# Substitutions in a nanobody directed at Francisella tularensis FtsK

Target, from the DNA translocase FtsK of Francisella tularensis: KQTVIPQAQIDETSSLLEKTLNDFNINAKVVAAYPGPLITRYEIDLARGTKVSKLTNISQDLARALSTTAVRVVEVIPGKPYVGLELPNP

Starting nanobody (VHH): QVQLVESGGGLVQPGGSLRLSCAASGFNMRYSRMTWVRQAPGKGPEWIAVISGDVPENRTDSTKGRFTISRDNAKNTLYLQMTSLKPEDTALYYCAKIIFPDGDEYYRGPGTQVTVSS

A model of the two together, with the target as the first chain:
């Protein structure tokens, strides 16, 4: 079987992302996850009126909460109203 | 293991209605972009509709206004409500979990046959 991130781990991280963002008063939903060979991109639907800068401002706090080295914020996803959070694969 | 099982297909007369269901296991549908795709004999796959979060999006003009994608995250089940069915809607319908941003790769079920005929 593939050595890519297991689906259960993706679901767990998605849940943790939503909980962590809520702890920082960012109302957000994970609407998709796209595992790649080095990173996994989570697409995030931010509540109407939420500025993407709130997300970028806490990126290091997110990395710590998720026990990862970095979280990259993708501010614009062409053709979609979502933002991205890219996490390195373990 | 990701599994998708479609049901609800069958033979229906033109103008009729049908509701397709897709039971998912091995993943939480809530965090996934899901879609319905149909394939008629001799034709390529046709992307009918996509749902991300609770926001549906139609992808095929000929079914717009007639087919509605929805899901029940508590039951981990995806739906396609079809109305005003036409013979040209005859196809194998399958649901899919999209795993690349541009839709190049997805998990899908075996499909459910919809046949619209007098």
């Amino acid at each position: 079987k593939q050595t890519v991130i297991p689906q259960a781990q993706i679901d767990e991280t998605s849940s943790l992302l939503e909980k962590t963002l809520n702890d920082f008063n960012i109302n957000a939903k994970v609407v998709a996850a796209y595992p790649g060979p080095l990173i996994t991109r989570y697409e995030i639907d931010l509540a109407r009126g939420t500025k993407v800068s709130k997300l970028t401002n806490i990126s290091q706090d997110l990395a710590r909460a998720l026990s990862t080295t970095a979280v990259r914020v993708v501010e614009v996803i062409p053709g979609k109203p979502y933002v991205g959070l890219e996490l390195p694969n373990p | 293991q990701v599994q998708l099982v479609e049901s609800g297909g069958g033979l229906v007369q033109p103008g009729g209605s049908l509701r397709l269901s897709c039971a998912a296991s091995g993943f939480n549908m809530r965090y996934s972009r899901m879609t319905w795709v149909r394939q008629a004999p001799g034709k390529g796959p046709e992307w009918i509709a996509v749902i991300s979060g609770d926001v549906p999006e139609n992808r095929t003009d000929s079914t717009k206004g007639r087919f509605t994608i929805s899901r029940d995250n508590a039951k981990n089940t995806l739906y396609l409500q079809m109305t005003s069915l036409k013979p040209e809607d005859t196809a194998l319908y399958y649901c899919a979990k999209i795993i690349f941003p541009d839709g190049d790769e997805y998990y899908r079920g075996p499909g459910t046959q919809v046949t619209v005929s007098s």

The site comprised a target helix carrying Q7, D11, S14, S15 and E18, a neighbouring strand that included V30 and Y34, and the loop residues K80 and Y82. In the starting complex, the binder's CDR1 lay against the helix and strand, CDR2 met target Y82, and CDR3 reached target Q7 and Y34.

Every structure and every shift in binding described here was computed, and none was checked by experiment. Residues were numbered sequentially along each chain, without an antibody numbering scheme. Each variant was made by substitution in the best binder so far, called the template.

## 1. S32W/P101V

Binder S32, in CDR1, only grazed target V31 and A32, while P101, in CDR3, rested on target Y34. All told, the S32W/P101V variant was predicted to bind more strongly, and it became the template.

W32 lay against target Q7, I10, A33 and P35 and hydrogen-bonded to D11, and V101 kept the contact with target Y34. Binder Y31 gained a backbone hydrogen bond to target A32, and binder V2 replaced F27 against target Q7. The indole probably helped by bridging helix and strand, though this variant did not separate the two substitutions.

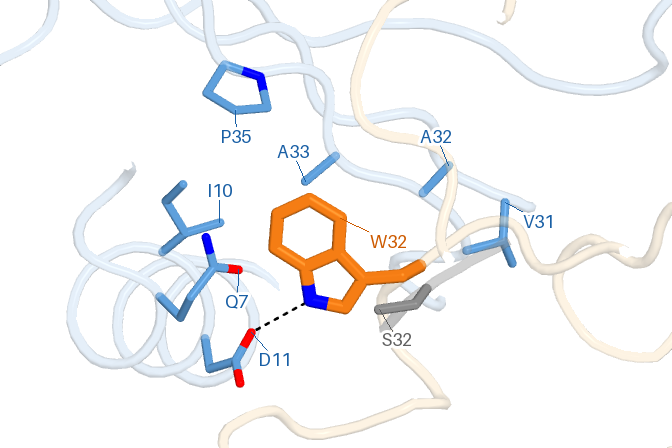
S32W beside target Q7, I10, D11, A33 and P35, with the old side chain gray, the new one orange and target residues blue. In every panel, a dashed line is a polar contact in that particular model; the description keeps to bonds found in a majority of the models.

## 2. F100T

Binder F100, in CDR3, made only glancing contact with target Y34. For this binder, F100T was predicted to help binding, and it was carried forward.

T100 had equally little contact with target Y34, but binder I99 now leaned on target I5. The ring was apparently dispensable, and a smaller, more polar residue may have let the loop settle differently.

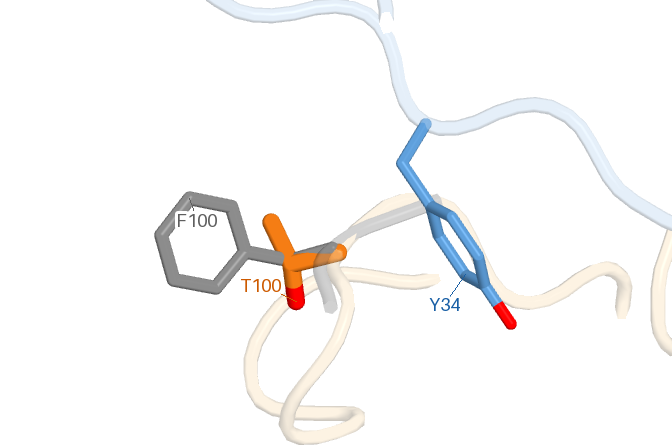
F100T beside target Y34.

## 3. R30L

Binder R30, in CDR1, formed a salt bridge with target E18. Provided R30L was present, the binder's hold was expected to loosen greatly, so the template stayed unchanged.

The variant could not be placed reliably on the target. Leucine cannot pair with a carboxylate, which made loss of the salt bridge the likely cause.

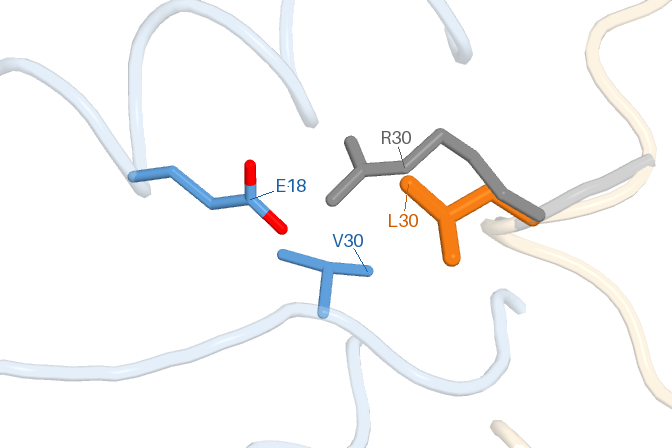
R30L laid onto the template's pose, with target E18 and V30.

## 4. Y31K

Binder Y31 lay across target D11, S14, S15 and V30, and its backbone hydrogen-bonded to that of target A33. Per the predictions, Y31K appeared to compromise binding severely, and it was dropped.

No dependable model of the complex emerged. A flexible, charged lysine was probably a poor replacement for a flat ring covering both helix and strand.

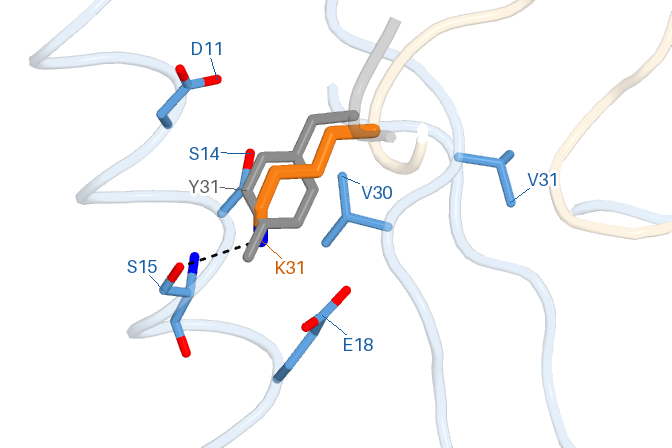
Y31K among target D11, S14, S15, E18 and V30.

## 5. T100Y/Y107I

In CDR3, binder T100 brushed target Y34, and binder Y107 hydrogen-bonded to the backbone of target T3. All told, the T100Y/Y107I variant was computed to bind more weakly and was not kept.

Y100 still scarcely met target Y34, and I107 only skimmed target I5. The lost hydrogen bond, the return of a ring at position 100, or both could have been responsible.

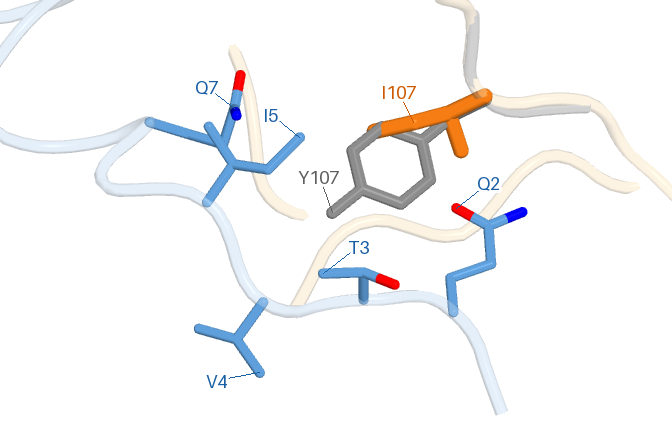
Y107I near target Q2, T3, V4, I5 and Q7.

## 6. R30Y/R33F

Binder R30 paired with target E18, whereas binder R33 sat near another positive charge, target K80. For this binder, R30Y/R33F was predicted to hinder binding greatly, and the template was retained.

The binding geometry was too uncertain to read. Any relief of repulsion at position 33 was apparently outweighed, plausibly by loss of the salt bridge, although R33F may have carried its own cost.

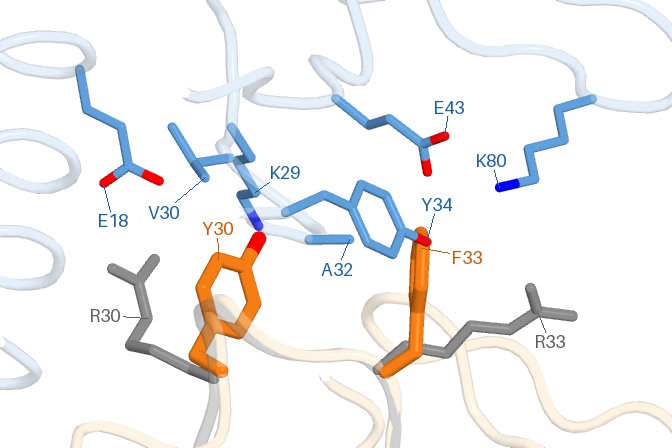
R30Y and R33F laid onto the template's pose, with target E18, V30, Y34 and K80.

## 7. W32N

Binder W32 contacted target I10, A33 and P35 and hydrogen-bonded to D11. With W32N present, the binder's hold was expected to loosen, and tryptophan stayed.

N32 made only faint contact with target Q7, D11 and V31 to A33. Binder Y31 lost its packing against target D11, as did binder I99 against target I5, while binder F27 settled on target Q7. Asparagine can form hydrogen bonds but was probably too small to fill the indole's space.

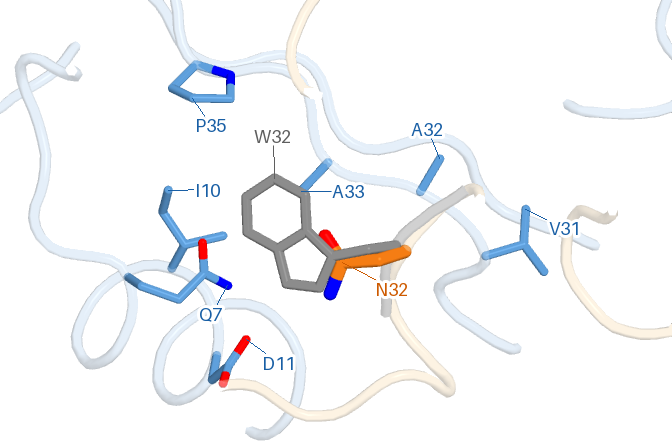
W32N among target Q7, I10, D11, A33 and P35.

## 8. R30L/K97V

Binder R30 made the salt bridge to target E18, and K97, in CDR3, hydrogen-bonded to target Q7. Per the modelling, R30L/K97V appeared to compromise binding heavily, and the pair was set aside.

No trustworthy placement was found. Neither hydrophobic side chain could reproduce the polar contact it replaced, but R30L alone had already caused a large predicted loss, so the effect of K97V remained unknown.

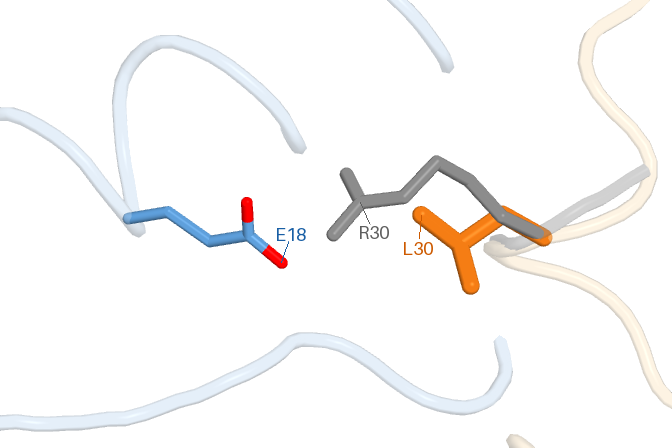
R30L laid onto the template's pose, beside target E18.

## 9. F27D

Binder F27, in CDR1, only lightly touched target D11 in this template. All told, the F27D variant was predicted to bind far more weakly and was discarded.

Its position on the target was uncertain, and the slight original contact did not explain so large a loss. Aspartate may have been repelled by target D11, or the ring may have supported the shape of CDR1.

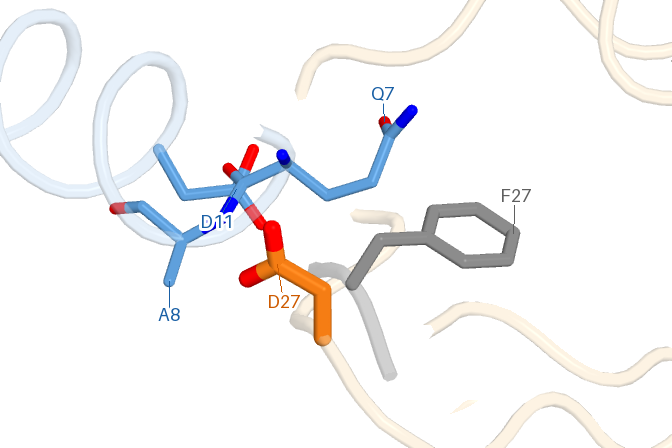
F27D laid onto the template's pose, with target Q7, A8 and D11.

## 10. Y31F

Binder Y31 covered target D11, S14, S15 and V30 and shared a backbone hydrogen bond with target A33. For this binder, Y31F was computed to help binding, and it entered the template.

F31 kept all these contacts, while binder I99 lost its packing against target I5. The contacts did not account for the gain. Possibly the tyrosine hydroxyl had been partly shielded from water without finding a partner.

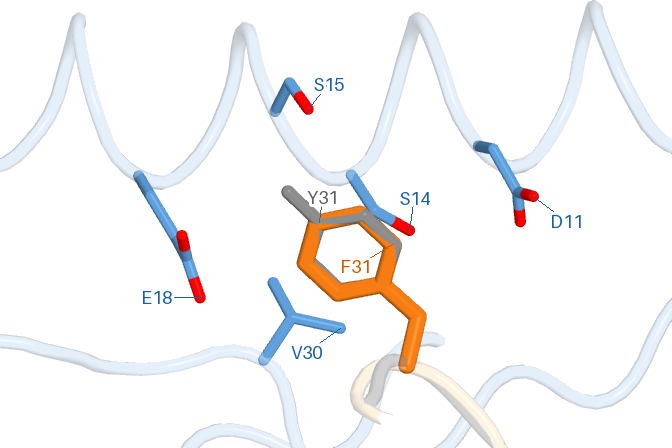
Y31F among target D11, S14, S15, E18 and V30.

## 11. G26H

Binder G26, in CDR1, just reached target Q7. Provided G26H was present, the binder's hold was expected to stay about the same, and the template kept glycine.

H26 made no persistent contact with the target. The position probably lay far enough toward the edge of the interface for added bulk to matter little.

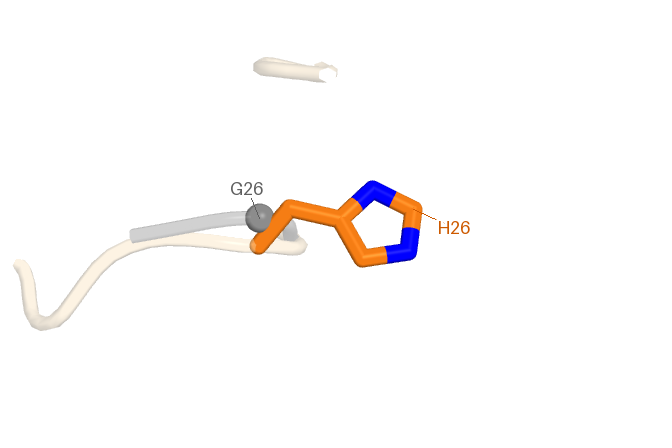
G26H, with no target residue near enough to be drawn.

## 12. F31Y/W32R/G53I

Binder F31 lay on target D11, S14, S15 and V30, and binder W32 spanned target Q7, I10, D11, A33 and P35. G53, in CDR2, grazed target V31. Per the predictions, F31Y/W32R/G53I appeared to compromise binding sharply, and it was not adopted.

The complex could not be modelled with confidence. F31Y undid a favorable change, W32R put a charge against a largely nonpolar patch, and G53I may have crowded the strand, but their shares could not be separated.

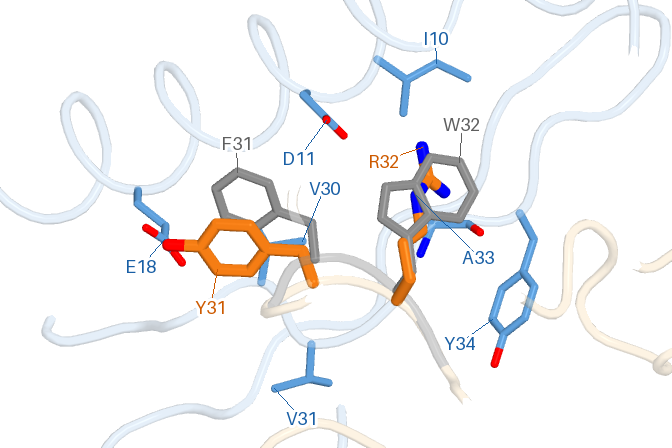
F31Y and W32R laid onto the template's pose, with target I10, D11, V30 and A33.

## 13. R33L

Binder R33 lay close to the like charge of target K80. All told, the R33L variant was predicted to bind more weakly, so arginine remained.

L33 made only marginal contact with target V31, A32 and Y34. Removing the apparent repulsion brought no net benefit, which suggested that a long, polar side chain suited this spot better than a branched hydrophobic one.

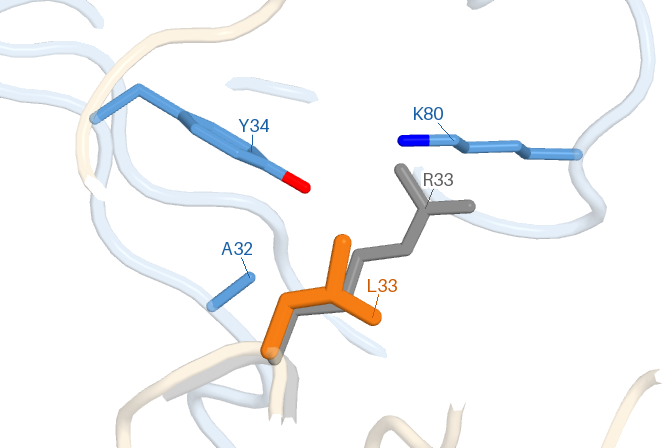
R33L near target A32, Y34 and K80.

## 14. S52V/I99T/Y107H

Binder S52, in CDR2, met target Y82 through packing and a backbone hydrogen bond. In this template, binder I99 rested on target P35 and binder Y107 on target Q2. For this binder, S52V/I99T/Y107H was predicted to help binding, and all three were carried forward.

V52 lost the hydrogen bond but nestled against both V31 and Y82 of the target. T99 only skimmed target A33 to P35, H107 had no lasting target contact, and binder F27 came to rest on target Q7. Broader hydrophobic contact by valine was a plausible reason, though no variant isolated it.

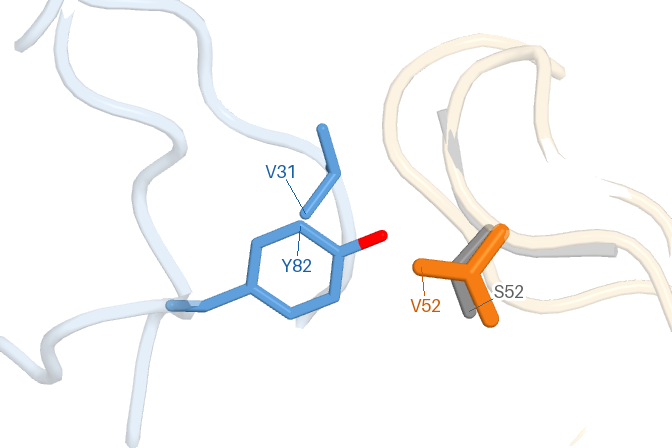
S52V beside target V31 and Y82.

## 15. R33K

Binder R33 now hydrogen-bonded to target Y34 and remained near target K80. With R33K present, the binder's hold was expected to be essentially unchanged, and the template kept arginine.

K33 only brushed target V31, A32 and Y34, so the hydrogen bond seemed to be worth little. Together with R33L, this suggested that length or positive charge mattered more.

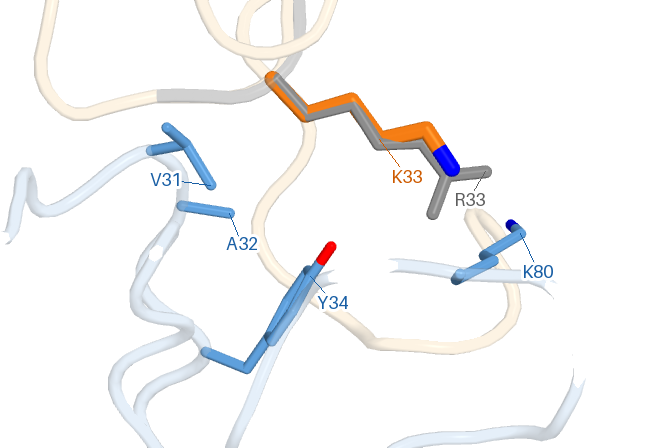
R33K near target V31, A32, Y34 and K80.

## 16. W32S

Binder W32 sat against target Q7, I10, A33 and P35, with a hydrogen bond to D11. Per the modelling, W32S appeared to compromise binding, and it was not retained.

S32 kept only a slight contact with target V31. Because binder V101 stayed in place, this reversal isolated a contribution from tryptophan. Serine, like asparagine, was probably too short to link helix and strand.

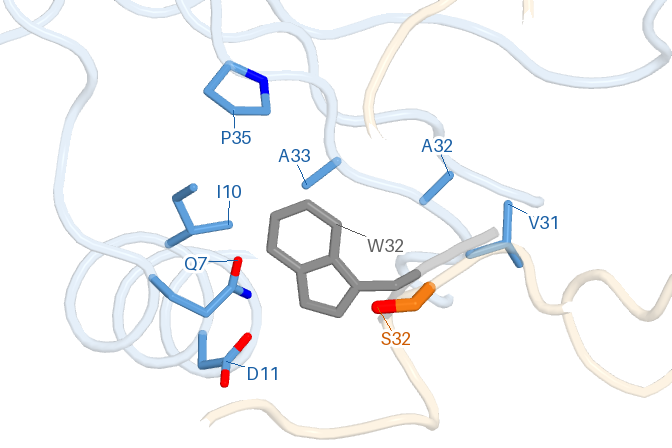
W32S among target Q7, I10, D11, V31, A33 and P35.

## 17. F31W

Binder F31 covered target D11, S14, S15 and V30, with its backbone bonded to target A33. All told, the F31W variant was computed to bind far more weakly, and phenylalanine stayed.

W31 preserved those contacts and also reached target E18, so lost contacts did not explain the result. The larger ring may have fitted with strain or crowded the glutamate that paired with binder R30.

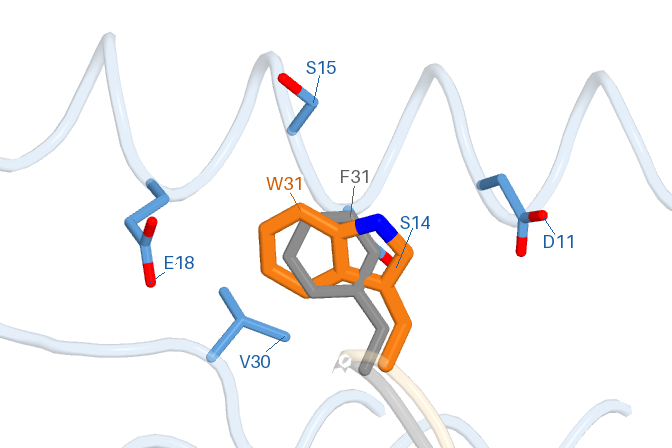
F31W among target D11, S14, S15, E18 and V30.

## 18. F27S/R30L/R33T

Binder F27 leaned on target Q7, binder R30 paired with target E18, and binder R33 hydrogen-bonded to target Y34 near K80. For this binder, F27S/R30L/R33T was predicted to hinder binding severely, and the template stood.

No reliable arrangement of the two proteins was obtained. R30L could have sufficed, although the earlier F27D and R33L results suggested that the other positions were sensitive too.

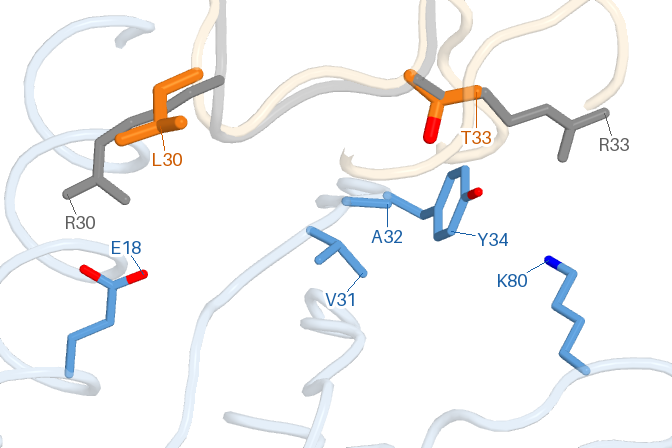
R30L and R33T laid onto the template's pose, with target E18, A32, Y34 and K80.

## 19. R30H/W32N/T99I

Binder R30 bridged to target E18, binder W32 engaged target Q7, I10, D11, A33 and P35, and binder T99 grazed target A33 to P35. Provided R30H/W32N/T99I was present, the binder's hold was expected to loosen greatly, and the variant was dropped.

H30 lacked the salt bridge and hardly reached target V30, N32 made only faint contacts, and I99 touched as little as threonine had. Binder N28 gained packing against target D11 while binder F31 lost it. Removing two CDR1 anchors at once was the likeliest explanation.

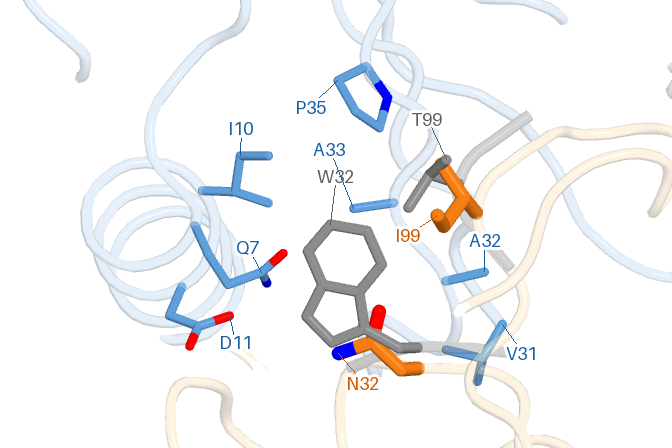
W32N and T99I with target Q7, I10, D11, A33 and P35.

## The best design and what the target favors

Variant 14 was the best overall. It differed from the start by Y31F/S32W/S52V/I99T/F100T/P101V/Y107H, was predicted to bind far more strongly, and had a confidently modelled interface.

Final nanobody: QVQLVESGGGLVQPGGSLRLSCAASGFNMRFWRMTWVRQAPGKGPEWIAVIVGDVPENRTDSTKGRFTISRDNAKNTLYLQMTSLKPEDTALYYCAKITTVDGDEYHRGPGTQVTVSS

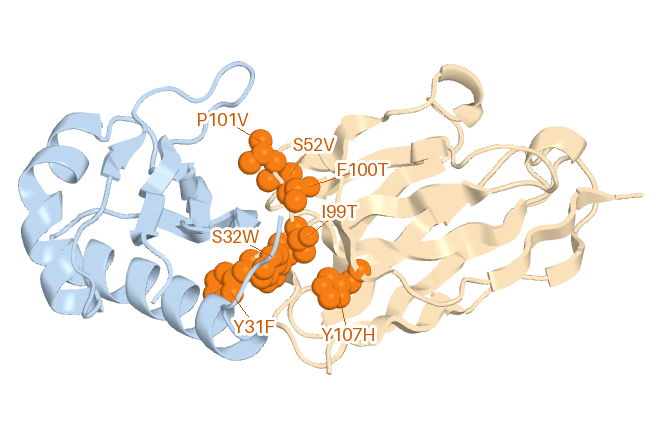
The whole final complex, with the target pale blue, the binder pale orange and side chains that differ from the start as orange spheres.

The predictions favored an interface built on three consecutive CDR1 residues. Arginine at 30 paired with target E18. Phenylalanine at 31 covered target D11, S14, S15 and V30, doing better than tyrosine and far better than tryptophan or lysine. Tryptophan at 32 joined the helix to the strand and hydrogen-bonded to target D11.

Around this core, the predictions favored keeping binder F27, arginine or lysine at 33, and threonine over phenylalanine at 100. V52, against target V31 and Y82, and V101, against target Y34, were favored only within combined changes, as were T99 and H107. Binder N28 contacted target D11, and binder V2 and K97 contacted target Q7, but none was tested alone.

The predictions argued against removing the charge at binder position 30, enlarging or replacing the ring at 31, shrinking 32, or placing an acid at 27 or leucine at 33. Fit appeared to matter more than size, since tryptophan was favored at 32 and strongly disfavored one residue earlier.